# Mutating a minibinder against an SCP2 domain-containing protein

The target was an SCP2 domain-containing protein from Candidatus Lokiarchaeota.

Target sequence: MSFPKTEVRRGFAGMLWMQMERLNRNDKFKELYKDAKLTILYNLTDQPYGALIIVDKGTINVKHVKNDKETLKNQKVDASMSCRAELFFVLGGGQMSKIRMMGKMLTGKLKIKGAKKMQELQKIMALLG

Starting binder: MYSREELIEILKKAFKKYMGGDPEDFEDFLSNLSYKTLLKLYEIVKKNPKRFFAYFFLGFFAIL

In silico complex, binder last:
């Protein structure tokens, strides 16, 4: 799968791509993840598009997906996170404790599947820093 | 108070300043947010924009 410069990445996916695309030129990422296969869905429930992060044999791509039930249900992913965009900003701002995050999960405001695979994404993103 | 358009421009300028890139995808994202959510985002960014943009891509992807 190529990563053409002309590929449209709507909404949140475009923002993630701005930061993540340079991983394809990071020698450490390419070596560490040369045999990896990982697909993660970020669903912002109040947005028209979510983001699908695809790590495949030393490459990474970010695609947008339409935020409708059938399309999201048909995504075959290793992990997913669903929440409203506002909660995403609070999480991204580092202003939420693990206890408060657990409360959001128990009330259904934050849905996480595949927590171990989400931790792997954290390790990948750390290579940018 | 700021209009919707004014909030979007303020946030785009902040993105340019702290991320250094073309804000086109950020603007597209912002254009799909409600006014209430834009106000919330503005308040979060205004409080500490450097910290917000630093964690936007690192802290959010962490489950821990």
């Amino acid at each position: 799968m190529s990563f053409p410069k002309t590929e449209v990445r709507r909404g949140f996916a475009g923002m993630l791509w701005m930061q993540m695309e340079r991983l394809n030129r990071n020698d450490k990422f390419k070596e560490l993840y040369k045999d990896a296969k990982l697909t993660i869905l970020y669903n912002l429930t109040d947005q028209p598009y979510g983001a699908l992060i695809i790590v495949d044999k030393g490459t990474i791509n970010v695609k947008h997906v339409k935020n409708d039930k059938e399309t999201l249900k048909n995504q075959k992913v290793d992990a997913s996170m669903s929440c409203r965009a506002e909660l995403f900003f609070v999480l991204g701002g580092g202003q939420m404790s693990k206890i408060r995050m657990m409360g959001k999960m128990l009330t259904g405001k934050l849905k996480i599947k595949g927590a171990k695979k989400m931790q792997e994404l954290q390790k990948i993103m750390a290579l940018l820093g | 108070m700021y209009s919707r358009e004014e909030l979007i421009e303020i946030l785009k300028k902040a993105f340019k300043k702290y991320m250094g890139g073309d804000p086109e995808d950020f603007e597209d994202f912002l254009s799909n947010l409600s006014y209430k959510t834009l106000l919330k985002l503005y308040e979060i960014v205004k409080k500490n924009p450097k910290r917000f943009f630093a964690y936007f891509f690192l802290g959010f992807f962490a489950i821990l």

Every structure and every effect on binding described here was predicted by computer, and none was measured.

## Helix 2 and the C-terminal tail

The first mutant, F29Y, ranked worse than the starting binder, which remained the baseline. In binder helix 2, F29 had rested against target G11, F12, M15, L44 and F89. Tyrosine adds only a hydroxyl, but the model could not place this mutant reliably, so no contacts explained the loss.

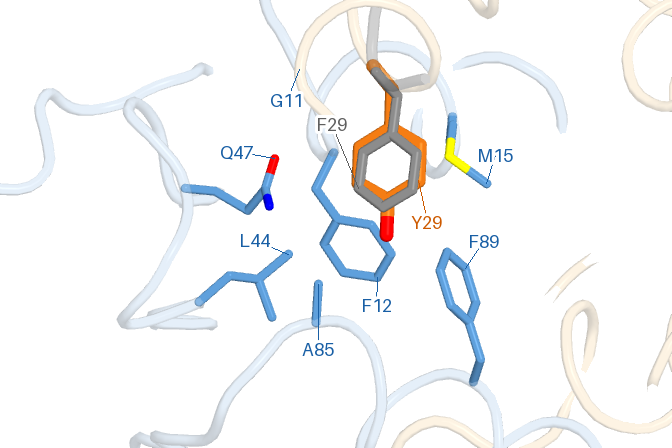
F29Y near target F12, M15 and F89, with the old side chain gray, the new one orange and target residues blue. These views use one predicted model apiece and draw its polar contacts as dashes; the description keeps to bonds found in a majority of the models.

F60V/A62G/L64A left the ranking essentially unchanged and was set aside. In the binder's tail, V60 lay against target F88 and G92, where F60 had met Y42 and M81. Positions 62 and 64 had made little contact to begin with, so trimming them probably cost little.

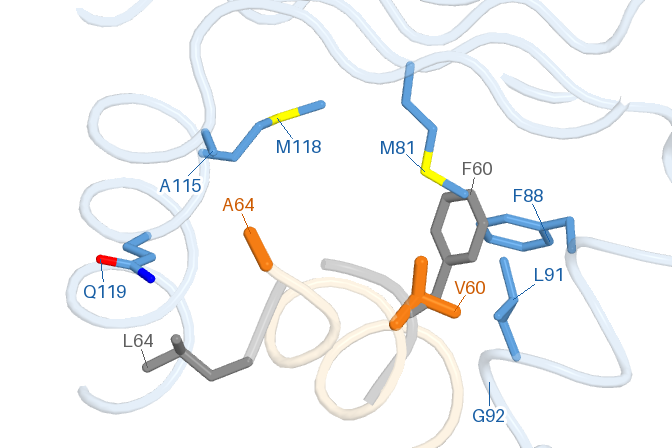
F60V and L64A with target M81, F88, G92 and Q119.

D25N/D28E/N32H outperformed the baseline in silico and replaced it. On helix 2, E28 kept the aspartate's salt bridge to target R10 and hydrogen bond to the G11 backbone, and now packed against both residues, plausibly thanks to its extra methylene. N25 stayed on target G14, while H32 kept target P48 but lost a backbone hydrogen bond to Q47. No single mutation could be given the credit.

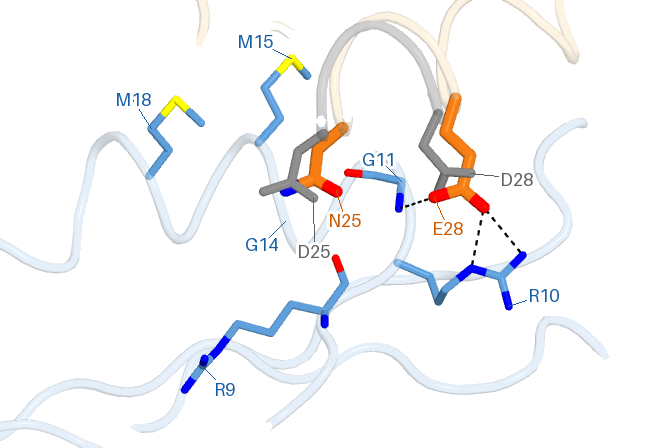
D28E and D25N beside target R10, G11 and G14.

## Helices 3 and 4 and their neighbors

With G59Y, the modelled interaction held steady, and glycine stayed. At the start of the tail, G59 had only grazed target L91 and G92, and the much larger tyrosine merely brushed G92.

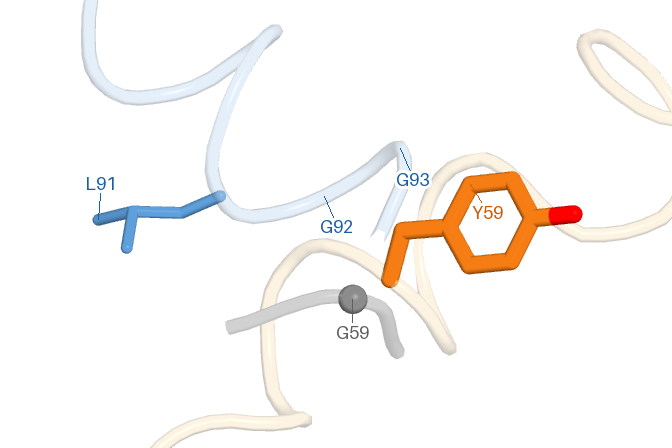
G59Y near target L91, G92 and G93.

L41N/Y55H ranked worse and was dropped. N41, in helix 3, still lay on target F89, but offered a polar amide where leucine had offered hydrocarbon, possibly a poor match for that ring. H55, in helix 4, stayed as marginal to target G92 as the tyrosine had been.

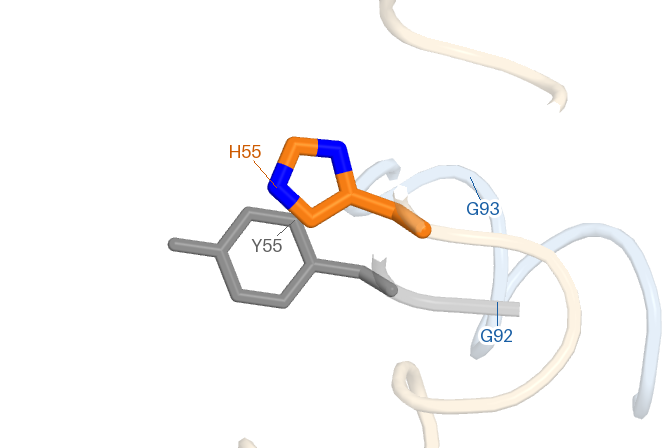
Y55H next to target G92 and G93.

L41A/Y55F performed on a par with the baseline and was not kept. Alanine still reached target F89, and F55 skimmed G92. Together, these two mutants suggested that polarity mattered more than size at position 41, although position 55 had changed in both.

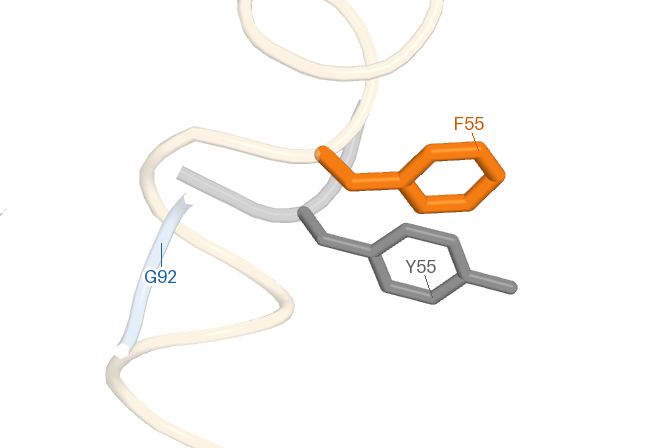
Y55F next to target G92.

E28W/F52Y underperformed in silico and was discarded. Tryptophan removed the charge that had paired with target R10, and Y52 added a hydroxyl to a helix 4 ring that had rested on target F89. Either might have hurt, but the predicted pose was too uncertain to tell.

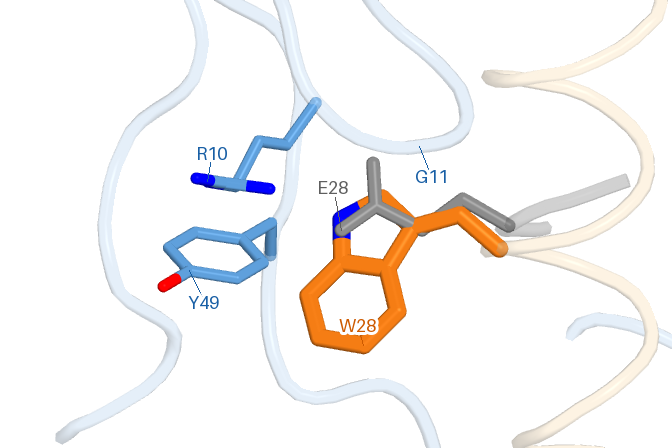
E28W with target R10, G11 and Y49.

## The end of helix 4 and the tail

L58F/F60M made no real difference to the ranking, so the baseline stood. F58 met target M125 more lightly than leucine had. Flexible M60 lay among target Y42, M81, F88 and L91, where F60 had been touching M81, L91 and L110, so this patch did not seem to require a ring.

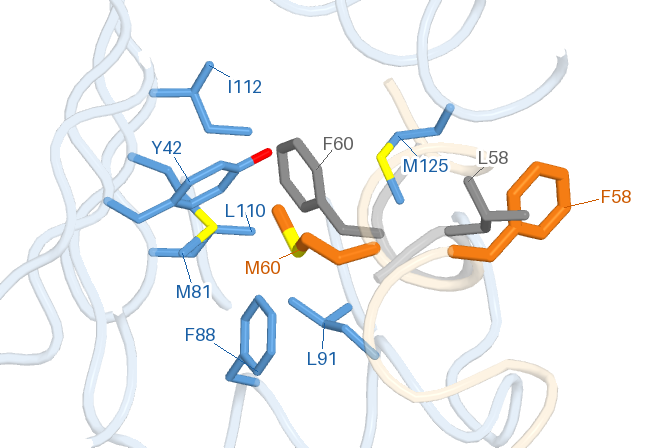
F60M and L58F among target Y42, M81, F88, L91 and M125.

L58M/L64T also ranked level and was left behind. Methionine preserved the contact with target M125. At the binder's tip, T64 gave up leucine's packing on target M101 and I112, but binder I63 picked up I112, perhaps in compensation.

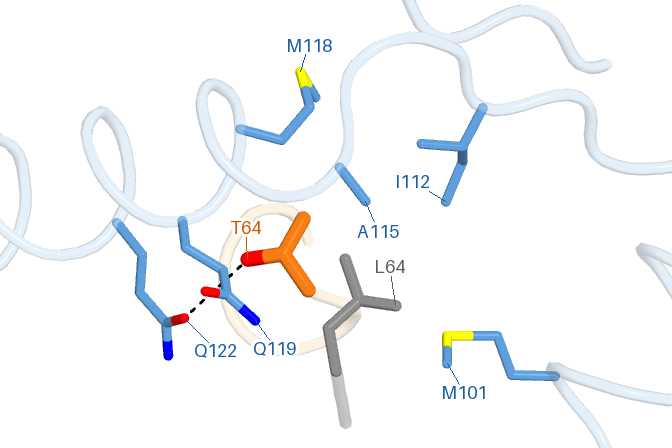
L64T near target M101, I112 and Q122.

## Helix 3 and the surface around target M15

T37S made the modelled interaction stronger and became the baseline. In helix 3, threonine had simply packed against target E86, whereas serine also hydrogen-bonded to it. Losing the methyl group may have let the hydroxyl turn toward the carboxylate. Elsewhere, binder N25 gained target G11 and binder F52 gained G93, while binder F29 left F12 and L44.

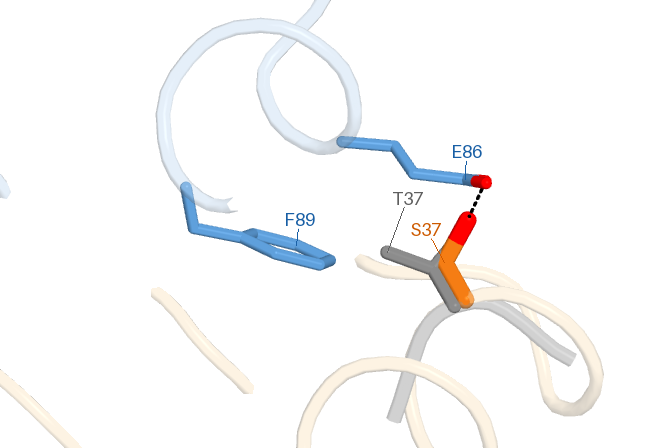
T37S beside target E86 and F89.

F15L/N25E/A62G ranked far worse and was rejected. In helix 1, L15 traded phenylalanine's contact with target M18 for one with M15. E25 lost asparagine's hydrogen bond to the target R9 backbone and its packing on G11 and G14, understandably, since a carboxylate cannot donate such a bond. G62 made almost no contact, and the bond from binder S37 to target E86 also disappeared.

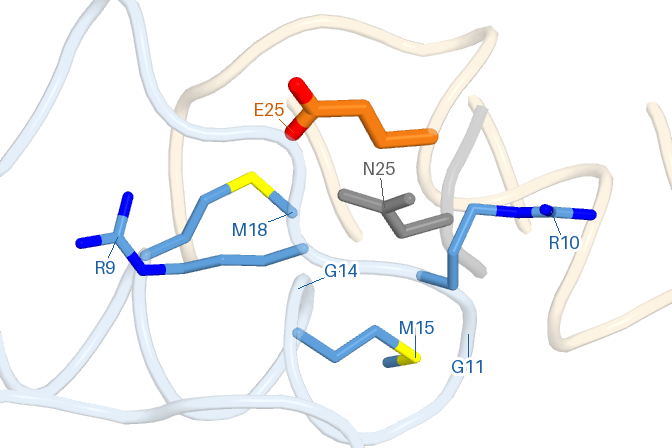
N25E with target R9, G11, G14 and M18.

Under D22Y/K40H/G59T, the modelled interaction became much weaker, and none of these mutations was kept. In helix 3, the long K40 had lain along target E86 and V90, but histidine only brushed V90 and Q95. The loop residues Y22 and T59 stayed peripheral. The whole binder shifted, and its N25 and E28 lost packing on target R10, G11 and G14, making a single cause hard to identify.

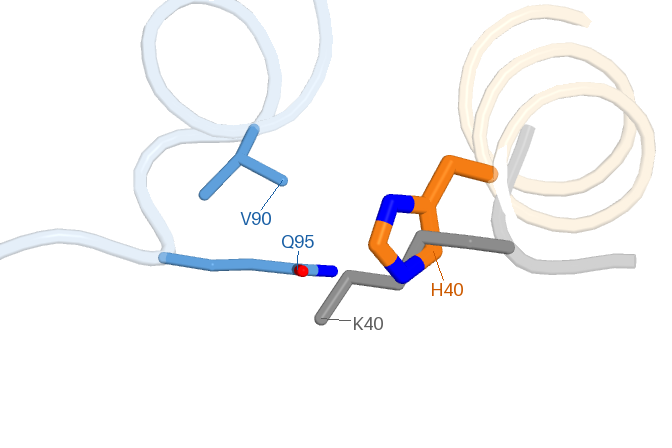
K40H near target V90 and Q95, with the old binder overlaid on the new pose.

S37F/F57W/F61M underperformed in silico, leaving the baseline in place. F37 reached target F89 but could not hydrogen-bond to E86 as serine had. In helix 4, the bulkier W57 kept target M15 and Q19 but exchanged L16 for F89. M61 moved from target M118 and Q122 to L16, Y42, F88 and M125. These new nonpolar contacts apparently did not make up for what was lost.

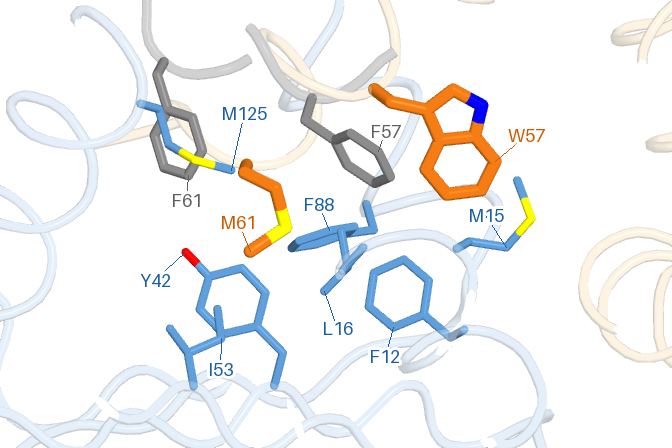
F61M and F57W among target M15, L16, Y42, F88 and M125, with the old binder superposed on the new pose.

## Positions 29 and 60

F29Y/A54K/L58F ranked better and was carried forward. Like the phenylalanine before it, Y29 touched target M15, Q47 and A85 and made a backbone hydrogen bond to Q47, but it swapped F89 for F12. In helix 4, K54 just reached target G129, and F58 stayed on M125. Since F29Y alone had ranked worse in the starting binder, its effect seemed to depend on its companions or on the mutations adopted since.

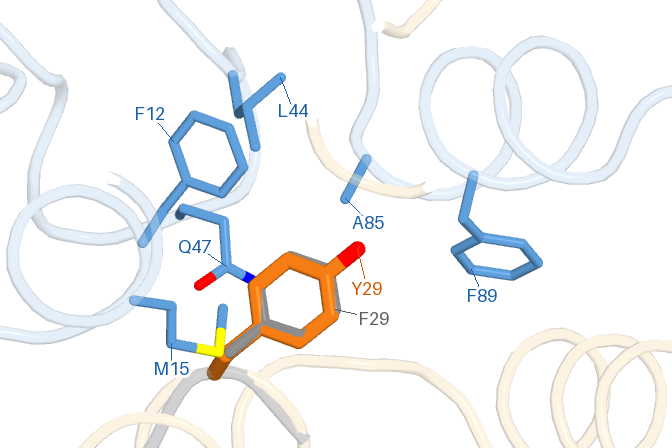
F29Y among target F12, M15, Q47, A85 and F89.

F60I left the modelled interaction about as strong as before and was not adopted. F60 had by now been spanning target M81, M101, I112 and M118, and isoleucine retained only M101. Binder K40 also lost a salt bridge to target E86. The contacts did not explain why these losses cost so little.

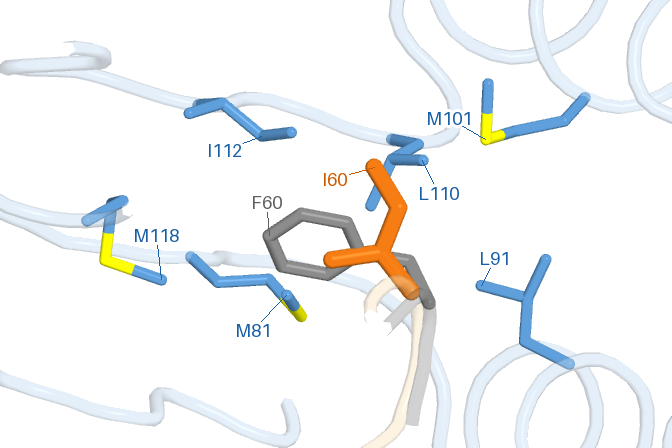
F60I with target M81, M101, I112 and M118.

Y29I/K54S/I63M ranked worse, and the baseline held. I29 kept much of the tyrosine's footprint, but touched target G11 and F89 in place of A85. S54 lost the faint contact with target G129, and M63 kept L91 and M101 but not K98. Binder L33 and I44 both came off target F89, hinting that the smaller, branched residue at 29 might have unsettled the packing nearby.

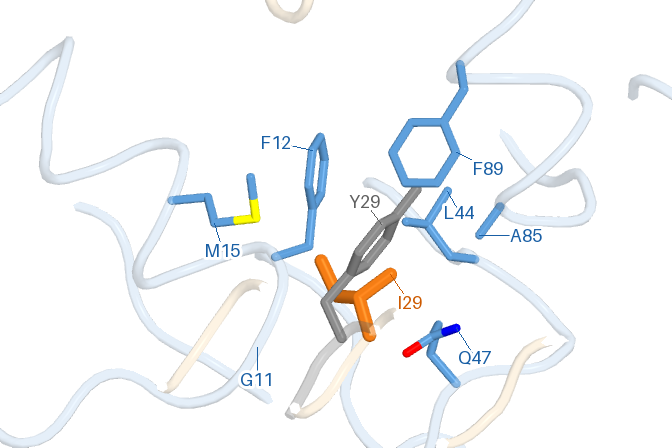
Y29I among target G11, F12, M15, Q47 and F89.

## The nonpolar faces of helices 3 and 4

L41M/F60I outperformed the baseline in silico and took its place. M41 packed on target F89, as leucine had, while I60 held M101 and I112, and binder Y55 settled onto target G92. Because F60I alone had been neutral on the same baseline, the gain pointed to L41M, at least in this pairing. An unbranched, sulfur-containing side chain may fit the F89 ring more closely.

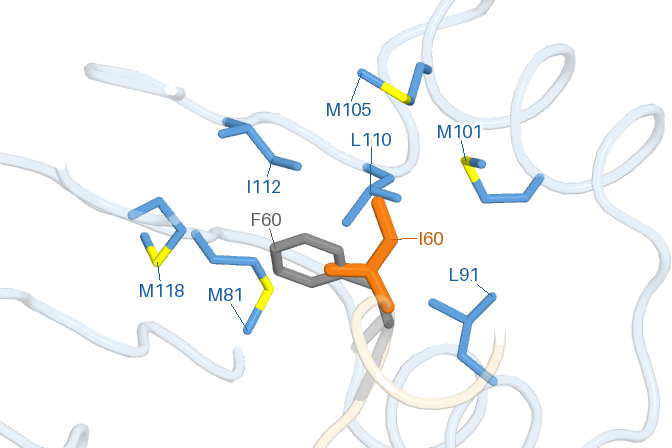
F60I near target M81, M101 and I112.

I44M/F57L/F61K strengthened the modelled interaction, and all three mutations entered the baseline. In helix 3, M44 kept isoleucine's contacts with target F89, V90 and Q95. The smaller L57 held target F12, M15 and L16 but released Q19, and K61 largely withdrew from M118, L121 and Q122. Meanwhile, binder F58 gained target L16 and L128, and binder I60 formed a backbone hydrogen bond to Q122. Removing two rings may have let these neighbors settle in.

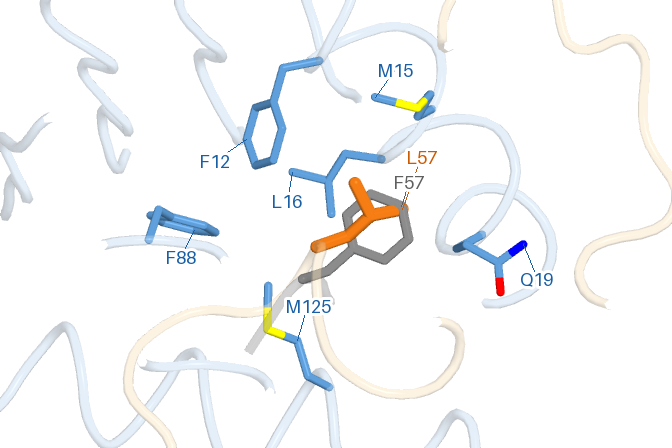
F57L beside target F12, M15, L16 and Q19.

F15L/F52W ranked far worse and was not retained. F15 had covered target M15 and M18, whereas leucine scarcely reached M18. W52 lost phenylalanine's contact with target F89 and found no stable substitute, and binder N25 came away from target G11. Both mutants containing F15L had fallen sharply, which suggested that the ring mattered, though it was never changed alone.

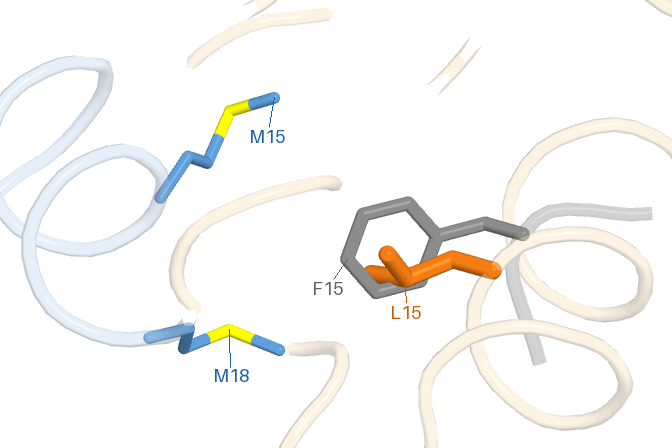
F15L with target M15 and M18.

## What this target wants

The best design was the baseline left by I44M/F57L/F61K. It ranked far better than the starting binder, and its interface was predicted with confidence.

Final binder: MYSREELIEILKKAFKKYMGGDPENFEEYLSHLSYKSLLKMYEMVKKNPKRFFKYFLFGIKAIL

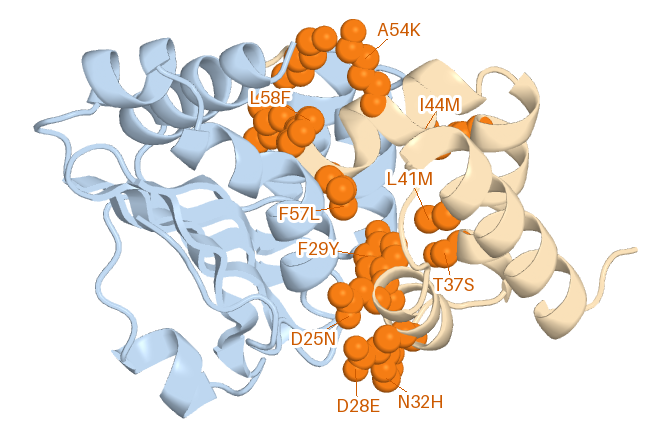
The final complex, with the target pale blue, the binder pale orange and side chains that differ from the start shown as orange spheres.

The predictions favored two nonpolar clusters. Binder F15, F26, Y29, F56 and L57 gathered around target M15, while binder M41, M44 and F52 covered target F89. Beside them, binder F58 reached target L16, M125 and L128. Methionine had the clearest support at 41, and tyrosine suited 29 only in the later context.

At the polar edges, the predictions favored a hydrogen-bond donor at binder 25 for the target R9 and G11 backbone, and glutamate at 28 for target R10. Target E86 was best served by a small hydroxyl at binder 37, with lysines at 36 and 40 alongside. The tail was more forgiving, and position 60 accepted several nonpolar side chains.

The changes to avoid, all inferred from combined mutations, were shrinking binder F15, enlarging F52 or position 57, putting a polar residue at 41 or isoleucine at 29, and replacing the polar side chains at 25, 28, 37 and 40 with ones unable to make the same interactions.